# Nanobody variants against Ruegeria HisA1

The target is 1-(5-phosphoribosyl)-5-[(5-phosphoribosylamino)methylideneamino] imidazole-4-carboxamide isomerase 1 (HisA1) from Ruegeria sp.

Target sequence: MMIYPTMELLDGRCVTLDKGNLDAPMIWHVDPVETAKGFAEAGAEWMHLTDFNALQGDSSNQDLVEELIRTAGLPIQLGGGIRSREQAEFWIEKGVGRVVIGTMAAYDPAAVAELAKYYPDQVVLAVDVWQGQVMTEGWRKSGAWTPEAFVKAFGNAPFAGILVTDIDSDMSDLDAQLGLISGLAEQAHSPVIASGVVRSKDDISRLKYLPNISGALVGRALFNKTITLEEAMETAQPNPEPVAEFL

Starting nanobody, numbered sequentially along the chain: EVQLVESGGGLVQPGGSLTLSCAASGFTVSSQYLAWYRQAPGKKRELVAGITQGGSTAWRDSVRGRFTISRDNAKNSVYLQMNSLRAEDTAVYYCVTYTEEGEKWFDYWGQGTLVTVSS

Computed backbone of the complex, before any changes:
């Protein structure tokens, strides 16, 4: 299972949001560029990057995101404010490894399915869930979709991944969160990436054994130092299978 | 003790230039995120420009290419060079930083400096 160290930006700072609340971010006192280079130095194969200014239509982080793409030393999957094919192509041309698309996919599933076909292995579908509903516009608006219907709407579209975020990550019932993610993973035709469920390495151990879970985002737990990136990646590694004796 | 003191505001004609200064004390400007925010009458505070610990920058789109943020470590100061000023740039400009004490985060705001762009 792949670990995606996760960085979230607001006004040029690394942040964590409580249930998407932009008015009271938890601010991490770290340099974004040096932090991303640290992910590469620790041996991460990918990072996830969310631009919360871009989710609001604010391009204030654009130069910083371009710098991260050029200098972090690992491929980036980028989410936030990608609302058209032209915006997706802009970031692909800047050298981003994957674009993460949620709101556009909820409003125009056919366009996003076509985009995934045109850019194989470069489009990630975002499925942001609150109380059984797919959320859009930076988690501020409930869509017309259940998570199950939303994933089905894309058929066999060749997404690089399906990123499932449970916005209710502060709920005490982790089993319900894993049940949602596992249920979507059973019906998905693309690898599923879990978001908002890793608080410790025990959560990585649980996700590792769920079928069709290809990766997990780890953000807040890295920044508050509950787990190191090295511990997360070691815990996520598959165990060697024992060699069976032949009869 | 952290303090931020802005200066350099004033009245300027459209198309003119100003340089805002933020003198910092109680920390080293190269070790902290610093930003300029502005607030026009009846509007919310908004980011103008930020500079990270490593020197990377963030910009409000409406000021990109017209404004430049920089710092001078010898003077422990941050500057906002404002060129091609427009009426919509009229606001009180604030210098802001964020510091950690133990496990808690604190924001520090200067008193602000008024910039007026008027014919």
């Amino acid at each position: 299972m792949m670990i995606y160290p996760t960085m979230e930006l607001l006004d040029g700072r690394c942040v964590t949001l409580d249930k998407g609340n932009l008015d009271a971010p938890m601010i991490w006192h770290v340099d974004p560029v040096e932090t991303a280079k640290g992910f590469a130095e620790a041996g991460a194969e990918w990072m996830h990057l969310t631009d919360f200014n871009a989710l609001q239509g604010d391009s204030s982080n654009q130069d910083l995101v371009e710098e991260l793409i050029r200098t972090a030393g690992l491929p980036i999957q980028l989410g936030g404010g990608i609302r058209s094919r032209e915006q997706a192509e802009f970031w692909i041309e800047k050298g981003v490894g994957r674009v993460v698309i949620g709101t556009m996919a909820a409003y125009d599933p056919a366009a996003v399915a076509e985009l995934a076909k045109y850019y194989p292995d470069q489009v990630v579908l975002a499925v942001d869930v609150w109380q059984g509903q797919v959320m859009t516009e930076g988690w501020r608006k409930s869509g017309a979709w259940t998570p199950e219907a939303f994933v089905k709407a894309f058929g066999n579209a060749p997404f690089a991944g399906i990123l499932v975020t449970d916005i209710d990550s502060d709920m005490s019932d982790l089993d319900a969160q894993l049940g949602l993610i596992s249920g979507l993973a059973e019906q998905a035709h693309s690898p599923v990436i879990a978001s908002g469920v890793v608080r410790s390495k025990d959560d990585i151990s649980r996700l590792k054994y769920l079928p069709n879970i290809s990766g997990a985002l780890v953000g807040r737990a890295l920044f508050n130092k509950t787990i190191t990136l090295e511990e997360a990646m070691e815990t996520a590694q598959p165990n060697p299978e024992p060699v069976a004796e032949f009869l | 003790e952290v303090q931020l003191v802005e200066s350099g505001g004033g009245l300027v004609q459209p198309g003119g230039s100003l340089t805002l200064s933020c003198a910092a004390s109680g920390f080293t400007v190269s070790s902290q995120y610093l930003a300029w925010y502005r607030q026009a009458p009846g509007k919310k505070r908004e980011l103008v420009a930020g500079i990270t610990q490593g020197g990377s920058t963030a910009w409000r789109d409406s000021v990109r290419g017209r404004f430049t943020i920089s710092r001078d470590n010898a003077k422990n100061s941050v500057y906002l060079q404002m060129n091609s000023l427009r009426a919509e740039d009229t606001a009180v400009y604030y210098c802001v930083t964020y510091t950690e004490e133990g496990e808690k985060w604190f924001d520090y705001w200067g008193q602000g400096t008024l910039v007026t762009v008027s014919s």

However plausible they look, the structures and binding effects described here are computed predictions, not measurements.

## Variant 1

Q: What does Q32N/T52E, in CDR1 and CDR2, do to the starting nanobody, our first parent?

A: Predicted binding is greatly reduced. In the parent, Q32 hydrogen-bonds to target H29, while T52 bonds to target D31 and rests against target P32. The variant cannot be placed reliably. Asparagine may be too short and glutamate may repel target D31, but these effects cannot be separated.

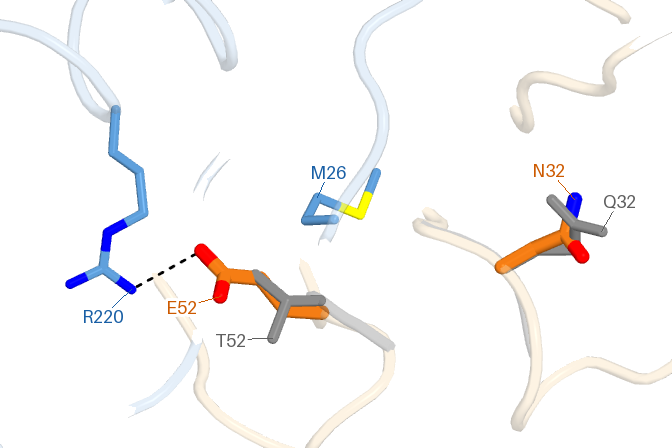
Q32N/T52E near target M26 and R220, with the parent overlaid on the variant's pose, old side chains in gray, new ones in orange and target residues in blue. Here and below, any dashes link polar atoms that lie close in one sampled model; the description keeps to bonds found in a majority of the models.

## Variant 2

Q: How does the same parent respond to Y33E/E100N, in CDR1 and CDR3?

A: Predicted affinity falls sharply. The parent's Y33 bonds to the backbone of target D11 and lies against target R13, whereas its E100 only grazes target H29. No dependable pose emerges for the variant. Trading an aromatic ring for a negative charge near target D11 is the likelier cause, though neither change is tested alone.

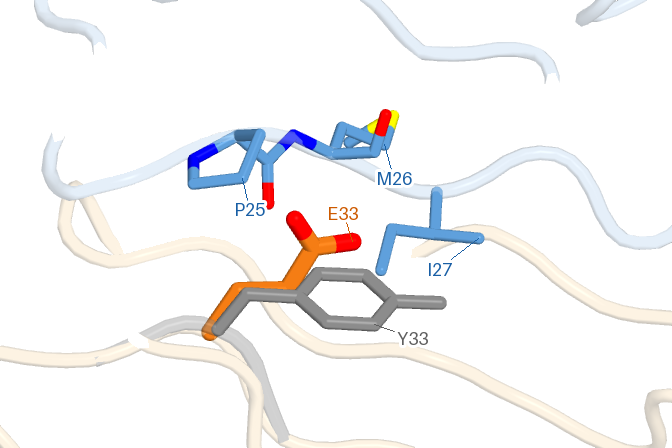
Y33E with target P25, M26 and I27, the parent overlaid on the variant's pose.

## Variant 3

Q: What happens with W59Y/E100Q, in CDR2 and CDR3?

A: Predicted binding is greatly improved, and this variant becomes the parent. Binder Q100 nestles against target M26, W28 and H29 and bonds to the H29 backbone. Unlike glutamate, glutamine is neutral and can donate hydrogen bonds, which may suit this loop. Binder E103 also gains contact with target W28, a salt bridge to target R220 and a hydrogen bond to target N224.

Meanwhile, binder W105 leaves target H29, and in this model binder Y59 lacks the backbone bonds that W59 makes to target S60. The contacts point toward E100Q, but the gain belongs to the pair.

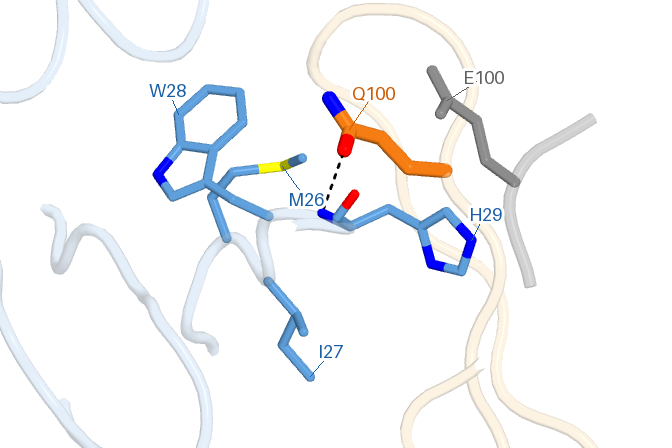
E100Q beside target M26, I27, W28 and H29.

## Variant 4

Q: How does Q32D, a short acidic side chain in CDR1, affect the new parent?

A: The modelled interaction gets weaker. The parent's Q32 both touches and hydrogen-bonds to target H29, while D32 holds no lasting contact. Binder Q100 loses its contacts with target M26 and W28 and its bond to the H29 backbone. Binder Y98 and W105 now meet target H29, apparently without making up the loss.

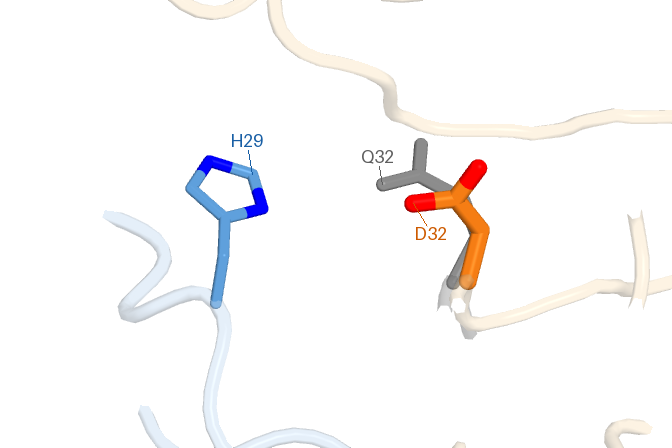
Q32D beside target H29.

## Variant 5

Q: And a large aromatic side chain there, Q32Y?

A: Predicted binding is probably reduced, so the parent stays. Binder Y32 finds no stable partner, and Y98 and W105 again move against target H29. Binder Q100 slips from target M26 and W28, and binder Y98 from target R13. Tyrosine may be too bulky for this spot.

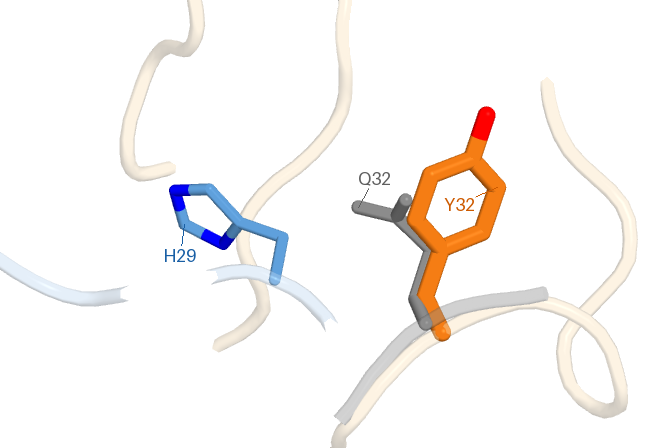
Q32Y beside target H29.

## Variant 6

Q: What follows from Q53E/Y59W, both in CDR2?

A: The pair is predicted to weaken binding severely. The parent's Q53 lies against target D31, and its Y59 skims target S60 and D63. The variant's placement is uncertain. Repulsion between binder E53 and target D31 is plausible, but the returning tryptophan could also contribute.

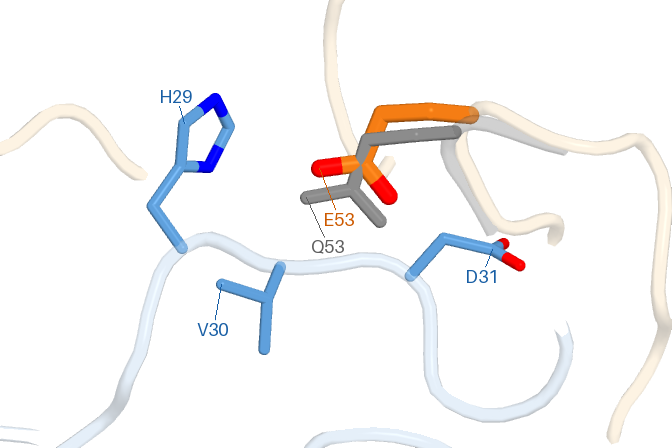
Q53E with target H29, V30 and D31.

## Variant 7

Q: What about Y59W/Y98K, which pairs that tryptophan with a CDR3 change?

A: Predicted affinity falls steeply. The parent's Y98 hydrogen-bonds to target R13 and sits against both that arginine and target I27. Lysine removes the ring and could repel the arginine. Without a trustworthy pose or a separate test of either change, this remains an inference.

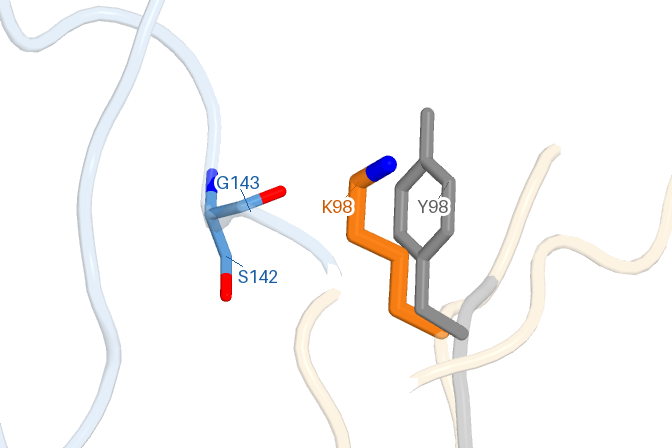
Y98K with target S142 and G143, the parent overlaid on the variant's pose.

## Variant 8

Q: What does Q32H, a small aromatic ring in CDR1, do?

A: Predicted affinity rises, and the change is carried forward. Binder H32 stays against target H29 without glutamine's hydrogen bond, so the contacts alone do not explain the gain. A compact ring may fit against the target histidine in a way that short, charged aspartate and larger tyrosine cannot.

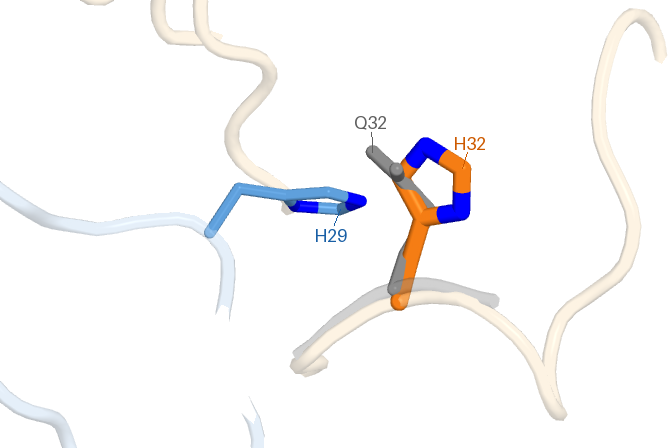
Q32H beside target H29.

## Variant 9

Q: How does this parent respond to W105I in CDR3?

A: The modelled interaction gets much weaker. Binder W105 covers target M26 and I27 and bonds to the backbone of target P25. Isoleucine retains only the I27 contact. Elsewhere, binder Y33 loses touch with target G12, while binder D61 settles against target S59. Hydrophobicity alone seems insufficient here, since isoleucine lacks both tryptophan's broad ring and its NH donor.

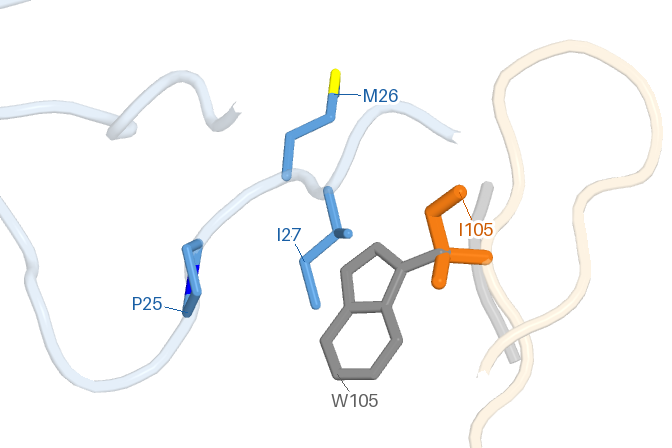
W105I with target P25, M26 and I27.

## Variant 10

Q: What is the effect of A58N, a larger polar side chain in CDR2?

A: Predicted binding is essentially unchanged, and the parent stays. Binder A58 only brushes target D11, G12, S60 and N61. Asparagine adds a bond to the target D11 backbone, but hydrogen bonds from binder Y37 to target R13 and binder Y59 to target S60 disappear. Binder D61 leans on target S59 yet nears the like-charged target D58. Gains and losses may cancel.

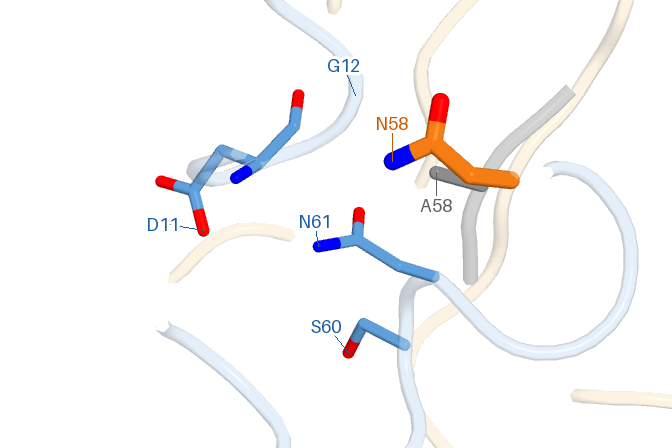
A58N among target D11, G12, S60 and N61.

## Variant 11

Q: And a branched nonpolar side chain there, A58V?

A: This change is predicted to strengthen binding, and it joins the parent. Valine fits against target G12, S60 and L64, apparently filling space that alanine leaves open. That packing seems to outweigh the lost hydrogen bond from binder Y37 to target R13.

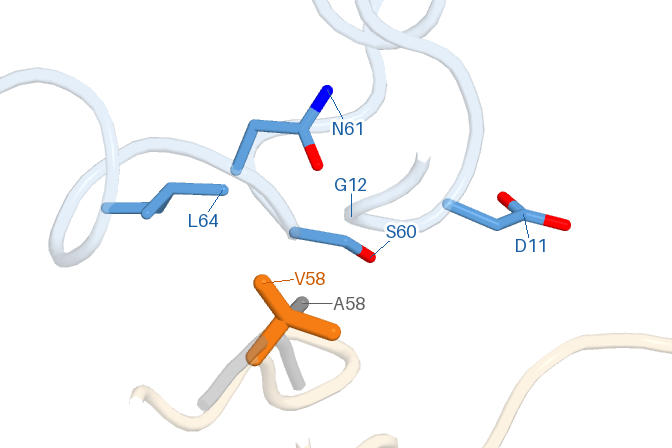
A58V among target D11, G12, S60, N61 and L64.

## Variant 12

Q: What happens when E103F replaces a CDR3 acid with an aromatic ring?

A: Predicted binding is heavily reduced. The parent's E103 touches target W28 and N224 and hydrogen-bonds to the latter. The variant docks differently, with F103 against target K37, G38 and E41 and its backbone bonded to target E34. Phenylalanine's side chain cannot hydrogen-bond as glutamate does, which may help explain why the original arrangement is lost.

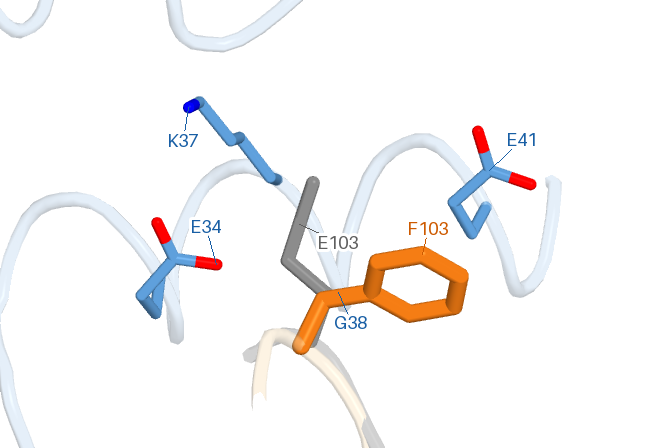
E103F with target E34, K37, G38 and E41, the parent overlaid on the variant's pose.

## Variant 13

Q: How do two smaller CDR2 residues, Q53G/V58S, fare?

A: Predicted affinity falls a long way. Glycine removes the side chain that meets target D31, and serine gives up the nonpolar bulk facing target G12, S60 and L64. No reliable complex is modelled, and either loss, or both, could be responsible.

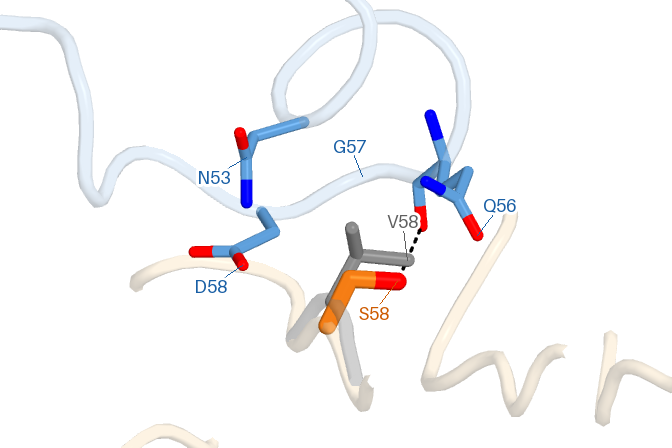
V58S with target N53, Q56, G57 and D58, the parent overlaid on the variant's pose.

## Variant 14

Q: What does V58K, a long basic side chain, do?

A: The modelled interaction gets far weaker, so valine stays. The variant has no well-defined pose to inspect. The space by target G12, S60 and L64 accepts alanine, asparagine and valine, but may be too confined for lysine's length and charge.

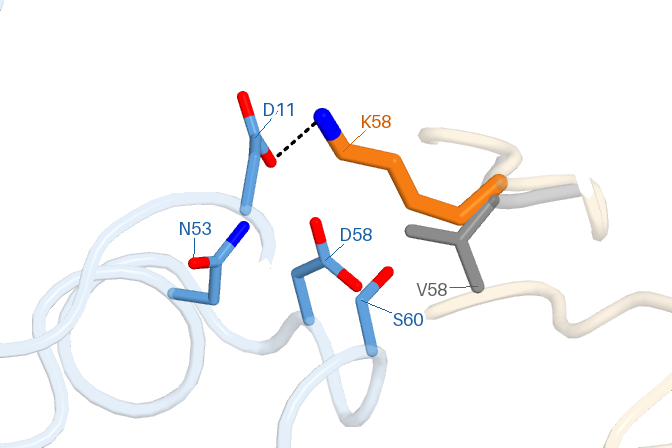
V58K with target D11, N53, D58 and S60, the parent overlaid on the variant's pose.

## What the predictions favor

The best design is variant 11, which carries Q32H/A58V/W59Y/E100Q. Its predicted binding is greatly improved over the start, and its interface is modelled with confidence.

Final sequence: EVQLVESGGGLVQPGGSLTLSCAASGFTVSSHYLAWYRQAPGKKRELVAGITQGGSTVYRDSVRGRFTISRDNAKNSVYLQMNSLRAEDTAVYYCVTYTQEGEKWFDYWGQGTLVTVSS

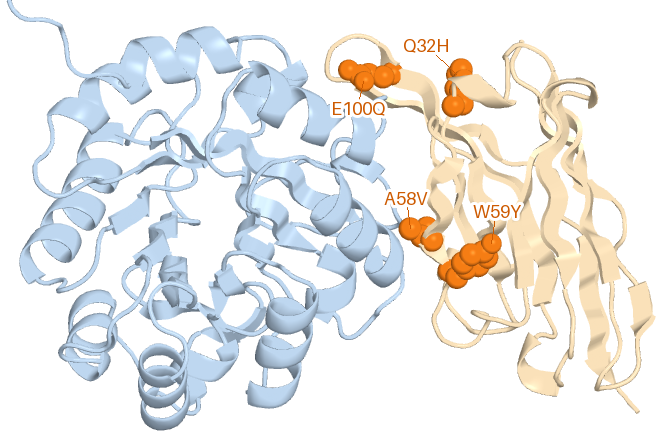
The whole final complex, with the target in pale blue, the binder in pale orange and the side chains of Q32H/A58V/W59Y/E100Q as orange spheres.

Along the target loop from P25 to H29, the predictions favor rings and neutral hydrogen-bond donors on the binder: compact H32, broad W105, and Q100, whose benefit is seen only together with Y59. Beside them, binder E103 supplies a polar partner for target N224. Around target D11 to R13, the models rely on binder tyrosines 33, 37 and 98, along with L47.

In CDR2, a small branched hydrophobic residue is favored at binder position 58. Uncharged binder T52, Q53 and G54 meet target D31, while binder S56, D61 and R64 make polar contacts with target E67, S59 and D63 respectively.

Single changes to the binder argue against aspartate and probably tyrosine at 32, lysine at 58, phenylalanine at 103 and isoleucine at 105. Paired changes suggest, less firmly, keeping binder Y33 and Y98 and avoiding acidic side chains next to target D31.